Designing a nanobody against a Shewanella orphan protein

The target is an orphan protein from Shewanella, or possibly one domain of it: MNEQQMQLTLLARLEPGCLGPDGLSHIAAFCALAQRSVQALAPGVCQWRLEPRLDKTLPELEFSIANRQLSREQADRYLELFDLEIDSLEERFHTKIAQLINQFLARQG

The starting binder is a nanobody (VHH) of 113 residues: DVQLQASGGGSVQAGGSLRLSCVASQNISNALGRGWYRQVPGSQRERVALIVNGRIISAGSVEGRFTISRDNAKNSIYLQMNNLKPEDSAVYYCRALDFDDYWGQGTQVTVSS

Predicted starting complex, target first:
């Protein structure tokens, strides 16, 4: 069975405002860069997808395996098989995103 | 809706062997994970050996002594336990995780010194 097919996909939506007042014009490119960077979090177990959060009614984080949506609890159960916990993984994700945001903001002159 | 039945436990002397079996009421060959956990009274269940995405994950304490296997035609998984030690005494539970989480009722393993 293909390992990539059985990975837990985490779809994270990032607020354009996190990149400052001109964030909307940069958020798509930022998400693409950040998505590549965060793949190091739980490699072989998780696949991260990042997109702009343009609709505030959409959740900030969604989970799926093989195109079937999972609840947060179901995702946590899958992660437990690898001695991972969803809360710890999400904390590591947000820490990495904050670092990338700070780098982006530092380059804005 | 999937039922798991574990068997094969019993009492053995240290150094002995046992083979646990777990039979599912339905096909579990496509489960996200399946395998064995154990629990000593008063402690949390701990992972023993799992098959996840075709890979085997085993606890360090049983590495080299326990072997997980499967027979998909019989909807079964097995745990071959060799060189048993008193600290292996526990109730052993099988688990199958599809999108729902299924557990067997357990089978007692008792290893005397």

The site is largely helical. Target residues Y78, L81 and F82, with M6, I65 and L70, offer hydrophobic surface, while E3, R68, R77, E80 and D83 supply charges. All three of the binder's CDR loops reach it. Binder R95 forms a salt bridge with target E80, and framework residue R47 pairs with target D83 and hydrogen-bonds to the backbone of L81. Numbering runs sequentially along each chain and follows no antibody scheme.

All structures and binding effects described here are computed, not measured. Each candidate is made from the best design so far, the incumbent, and compared with it. Changes are always in the binder.

The first candidate carries L97G in CDR3, where the leucine rests against target R77 and L81. Predicted binding is greatly reduced, and no reliable pose emerges. Glycine has no side chain, so the change probably leaves a hydrophobic patch uncovered.

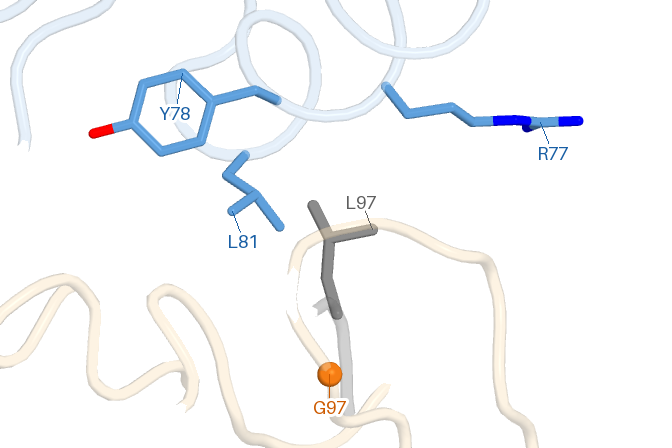
L97G laid onto the earlier design's pose, with the old side chain gray, the new residue orange and target R77, Y78 and L81 blue. Throughout, dashed lines are the polar contacts of just the one model drawn; the description keeps to bonds found in a majority of the models.

The next candidate combines N30A in CDR1 with L50F in CDR2. N30 has no steady partner, whereas L50 lies against target L81. The pair is predicted to weaken binding. The binder cannot be placed with confidence; phenylalanine may crowd L81, but the two effects cannot be separated.

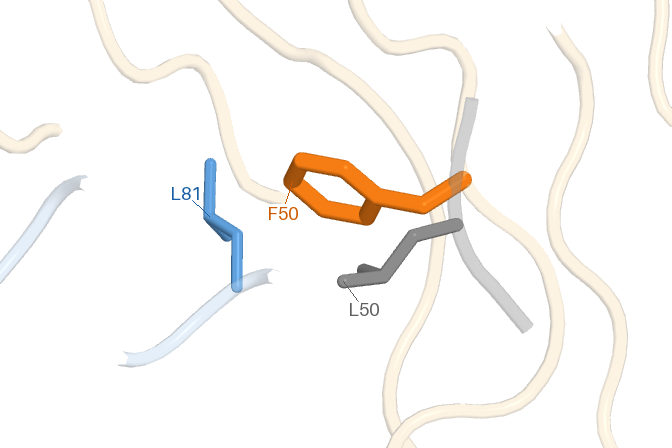
L50F beside target L81.

N53F replaces a CDR2 asparagine that touches target M6 and hydrogen-bonds to Y78. Predicted binding is essentially unchanged, and the starting design remains the incumbent. The ring meets target M1, M6, I65 and Y78, but the hydrogen bond goes, as does the salt bridge from binder R55 to target E3. Gains and losses plausibly cancel.

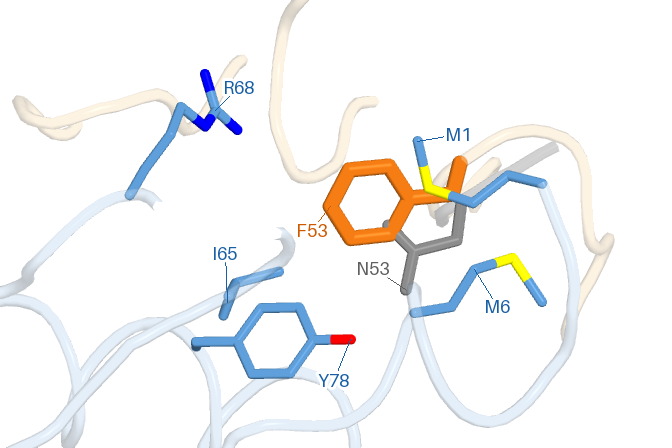
N53F near target M1, M6, I65, R68 and Y78, with the old binder laid onto the new pose.

L97G is now paired with F99Y. L97 covers target R77 and L81, while F99 leans on R68 and L70 and hydrogen-bonds through its backbone to Q74. The combination is predicted to destabilize the complex severely and yields no dependable pose. Since L97G did likewise alone, this says little about tyrosine.

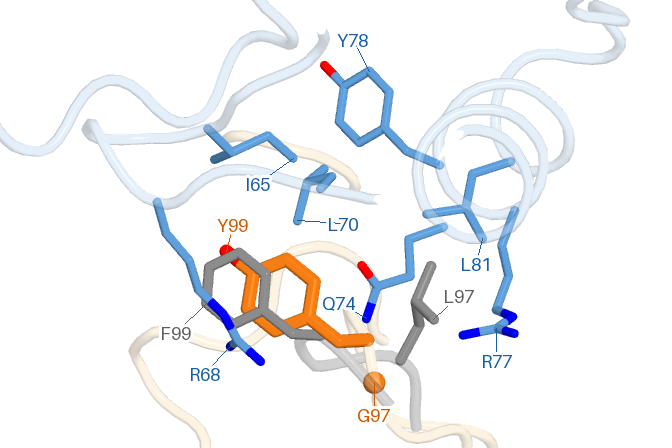
F99Y and L97G with target I65, R68, L70, Q74, R77, Y78 and L81.

Another CDR3 candidate joins D98T, at a residue without a steady contact, to F99L, at the ring beside target R68 and L70. Predicted binding is improved, and this becomes the incumbent. T98 also lacks a steady partner. L99 keeps R68 and the backbone bond to Q74, and binder N53 now touches target E3. The ring appears dispensable, but the contacts do not show which change helps or why.

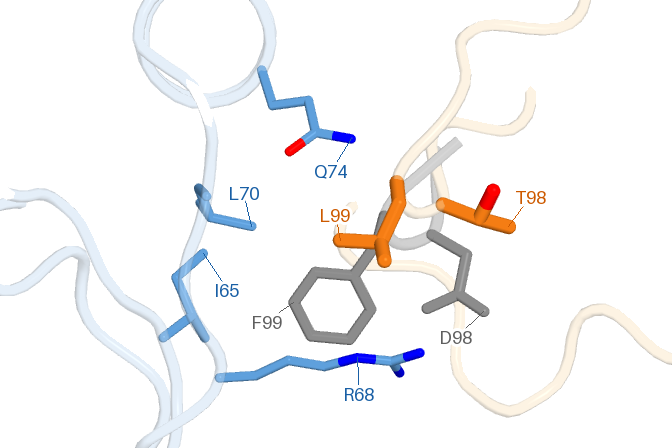
F99L and D98T near target I65, R68, L70 and Q74.

L32F enlarges a CDR1 residue that currently contacts target M6, I65 and Y78. The change is predicted to strengthen binding and is kept. F32 retains M6 and I65, binder L99 gains target L70, and both position 32 and binder L97 lose contact with Y78. The larger ring may settle the loops better against the hydrophobic surface.

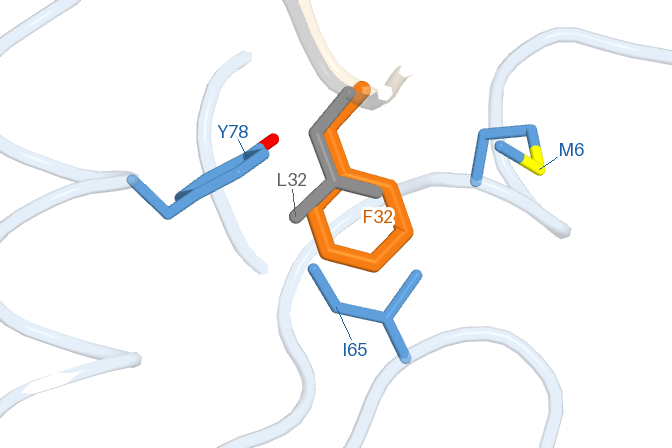
L32F among target M6, I65 and Y78.

G33N adds a side chain next door, where glycine only grazes target L81. It is predicted to be very harmful. No trustworthy pose results, and the likely explanation is that this position lacks room or needs a backbone shape that favors glycine.

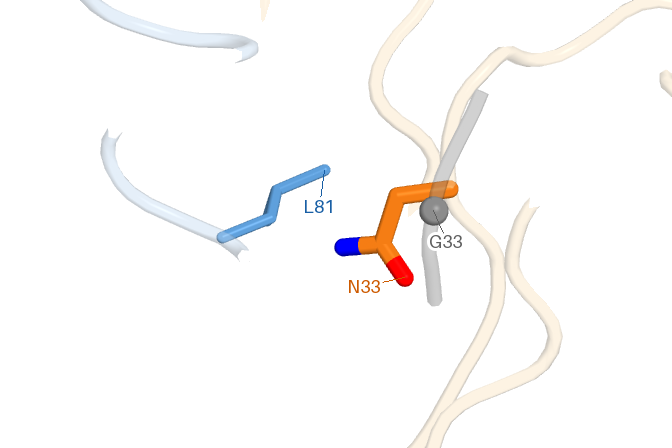
G33N next to target L81.

L97M exchanges the leucine on target R77 and L81 for a longer, unbranched side chain. Predicted binding is reduced. Methionine keeps both partners and adds Y78, so the contacts alone do not explain the result. Leucine's branched, less flexible shape may simply fit better.

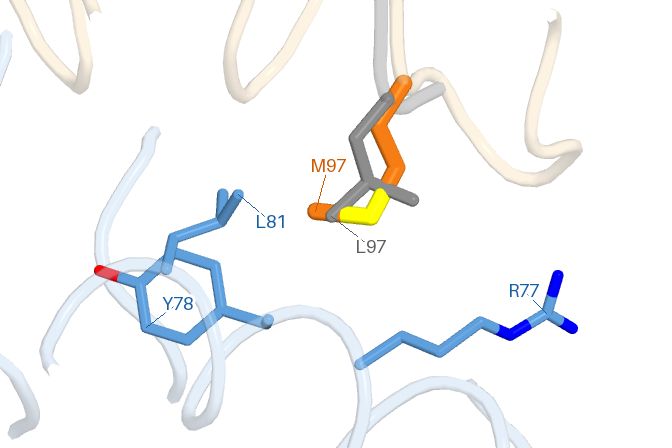
L97M with target R77, Y78 and L81.

I57M and L97F together alter a CDR2 isoleucine resting on target F82 and the leucine on R77 and L81. They are predicted to weaken binding sharply. M57 leaves F82 and merely brushes L81, F97 trades L81 for Y78, and binder L50 also loses L81. Poorer coverage of L81 and F82 is a likely cause, though neither change can be blamed alone.

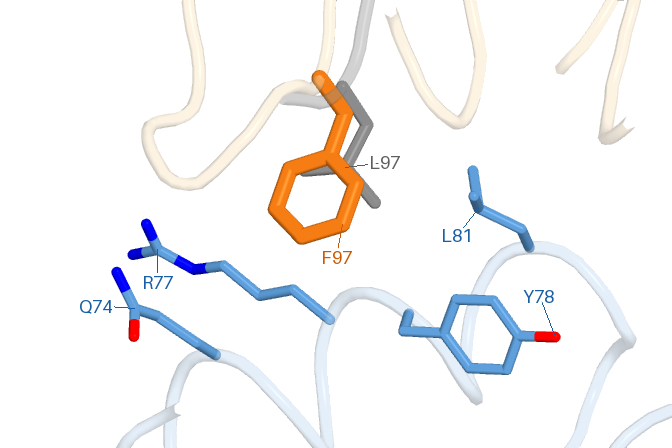
L97F near target Q74, R77, Y78 and L81.

R55Q removes the charge from a CDR2 residue lying against target E3. It is predicted to be harmless, but brings no clear gain and is not kept. Q55 has no steady partner, which suggests that the E3 contact contributes little.

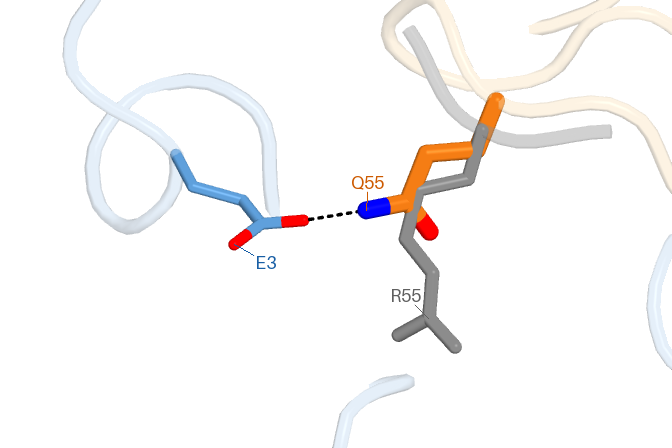
R55Q and target E3.

N53E puts a negative charge where asparagine now touches target M6 and hydrogen-bonds to its backbone. This is predicted to destabilize the complex. E53 stays against M6 without the bond, while binder F32 gains target Y78 and binder L99 loses L70. A charge beside hydrophobic surface probably sheds water without finding a compensating partner.

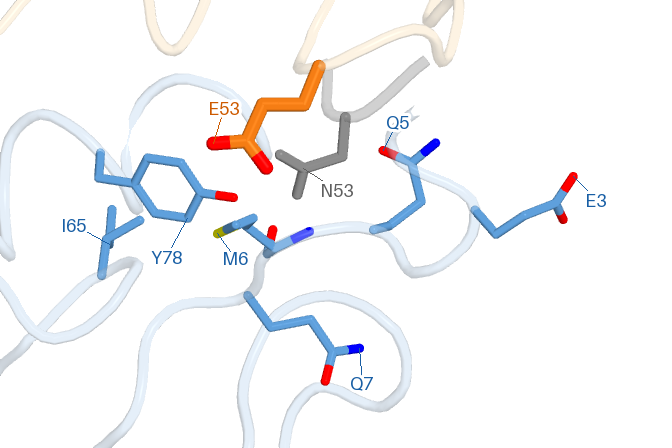
N53E among target E3, Q5, M6, Q7, I65 and Y78.

N53K places the opposite charge at the same M6 contact. Predicted binding is again reduced. K53 touches M6 without the hydrogen bond, binder F32 and L99 shift their contacts as before, and binder V52 loses target L81. With phenylalanine tolerated earlier, the difficulty seems to be charge of either sign more than size.

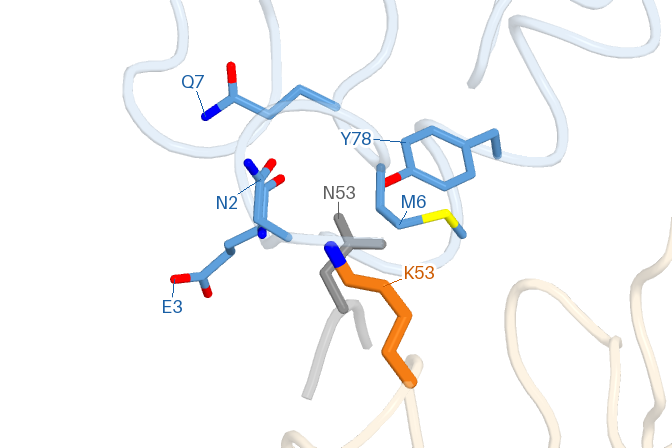
N53K among target N2, E3, M6, Q7 and Y78.

V52A trims a CDR2 valine that contacts target L81 and F82. The change is predicted to stabilize the complex and joins the incumbent. A52 keeps F82, while binder N53 leaves M6 to touch F82 and hydrogen-bond to the backbone of target G44. The smaller side chain apparently lets the loop reseat itself.

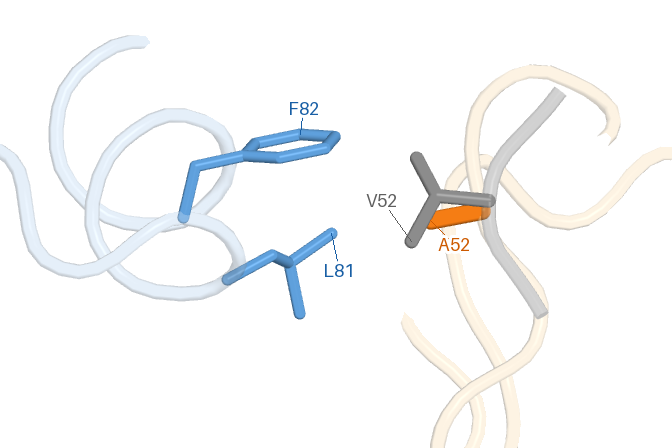
V52A beside target L81 and F82.

G33Q comes with L99E. G33 skims target L81, and L99 contacts R68, L70 and Q74, with its backbone bonded to Q74. Predicted binding is drastically reduced, and the pose is uncertain. The earlier G33N result makes glutamine the likelier cause.

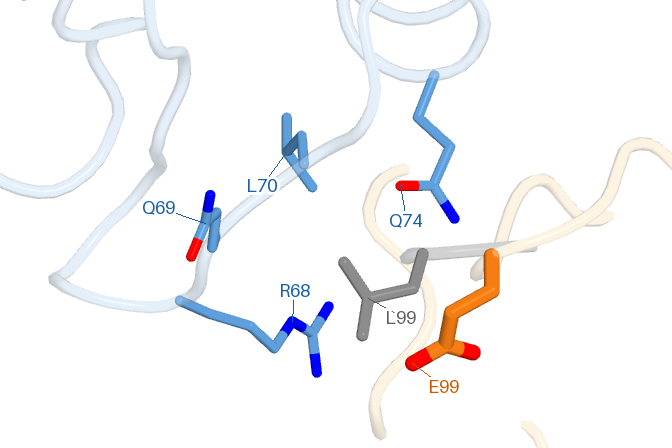
L99E with target R68, Q69, L70 and Q74.

L99E next comes with N53G. The leucine has the same partners, and N53 touches target F82 while hydrogen-bonding to G44 and Y78. The pair is predicted to be helpful, and both changes are carried forward. E99 forms a salt bridge with target R68 and keeps the Q74 bond. G53 makes only glancing contacts, while binder N30 now lies against R68 and bonds to it through the backbone. Charge pairing is a plausible source of the gain, although neither change is isolated. The result also points to G33Q as the previous candidate's problem.

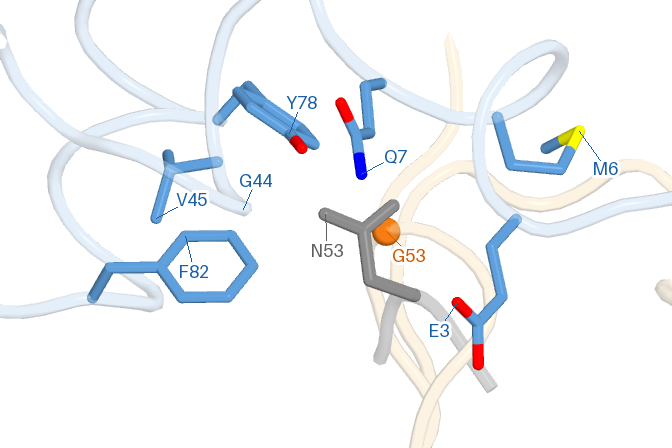
N53G near target E3, M6, Q7, G44, V45, Y78 and F82.

F32H substitutes a smaller, more polar ring for one that now meets target I65, R68 and L70. It is predicted to weaken binding. H32 keeps I65 and L70, but both it and binder N30 lose R68. This surface probably prefers a large nonpolar side chain.

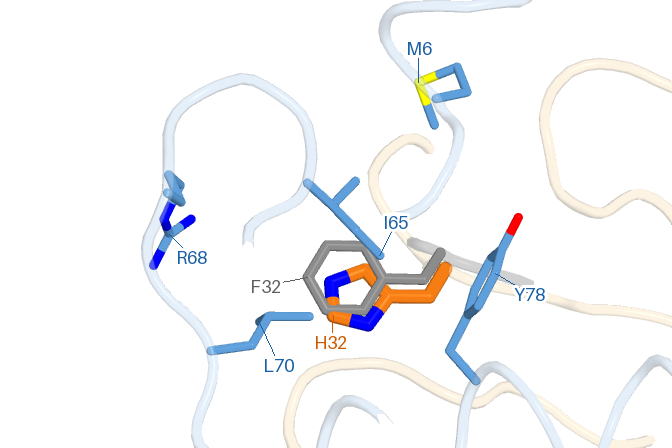
F32H with target M6, I65, R68, L70 and Y78.

N30L and G33E replace the asparagine engaging target R68 and the glycine close to L81. Together they are predicted to be highly harmful, leaving no credible pose. N30L cannot be judged separately, but every candidate with a side chain at position 33 fares similarly, consistent with a need for glycine.

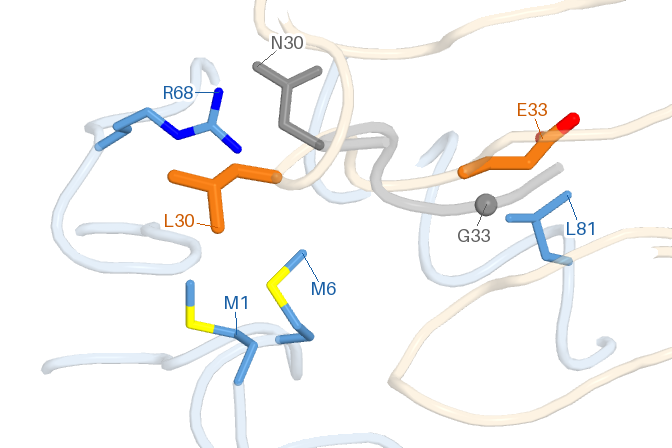
N30L and G33E near target M1, M6, R68 and L81.

The best design overall carries L32F, V52A, N53G, D98T and F99E. Its predicted binding is greatly improved over the start, and its interface is modelled with confidence.

Its sequence is: DVQLQASGGGSVQAGGSLRLSCVASQNISNAFGRGWYRQVPGSQRERVALIAGGRIISAGSVEGRFTISRDNAKNSIYLQMNNLKPEDSAVYYCRALTEDDYWGQGTQVTVSS

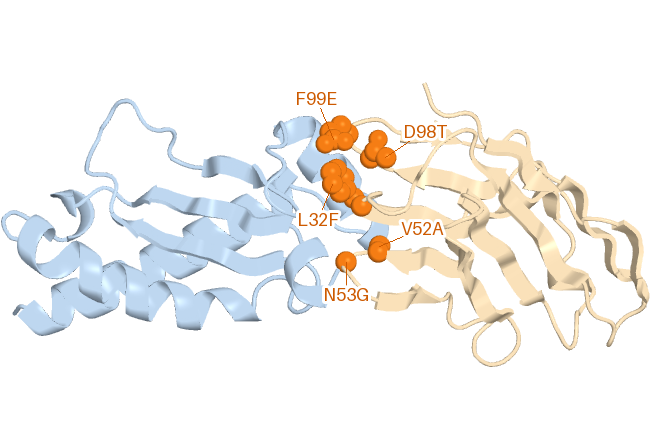
The whole final complex, with the target pale blue, the binder pale orange and side chains that differ from the start as orange spheres.

The predictions favor a binder that covers target L81 and F82 with closely fitting aliphatic side chains: leucines at 50 and 97, isoleucine at 57 and a small alanine at 52. Phenylalanine at binder position 32 suits target I65, R68 and L70. Around this packing, the favored design pairs charges, with binder R47, R95 and E99 meeting target D83, E80 and R68, respectively. Backbone hydrogen bonds link binder N30 to target R68 and binder E99 to target Q74, whereas binder R55 seems to matter little.

The predictions disfavor a side chain at binder position 33, a charge at 53, a polar ring at 32 and each replacement tried for L97. Candidates that include a bulkier residue at 50 or a longer one at 57 also fare worse, though those changes are never tried alone.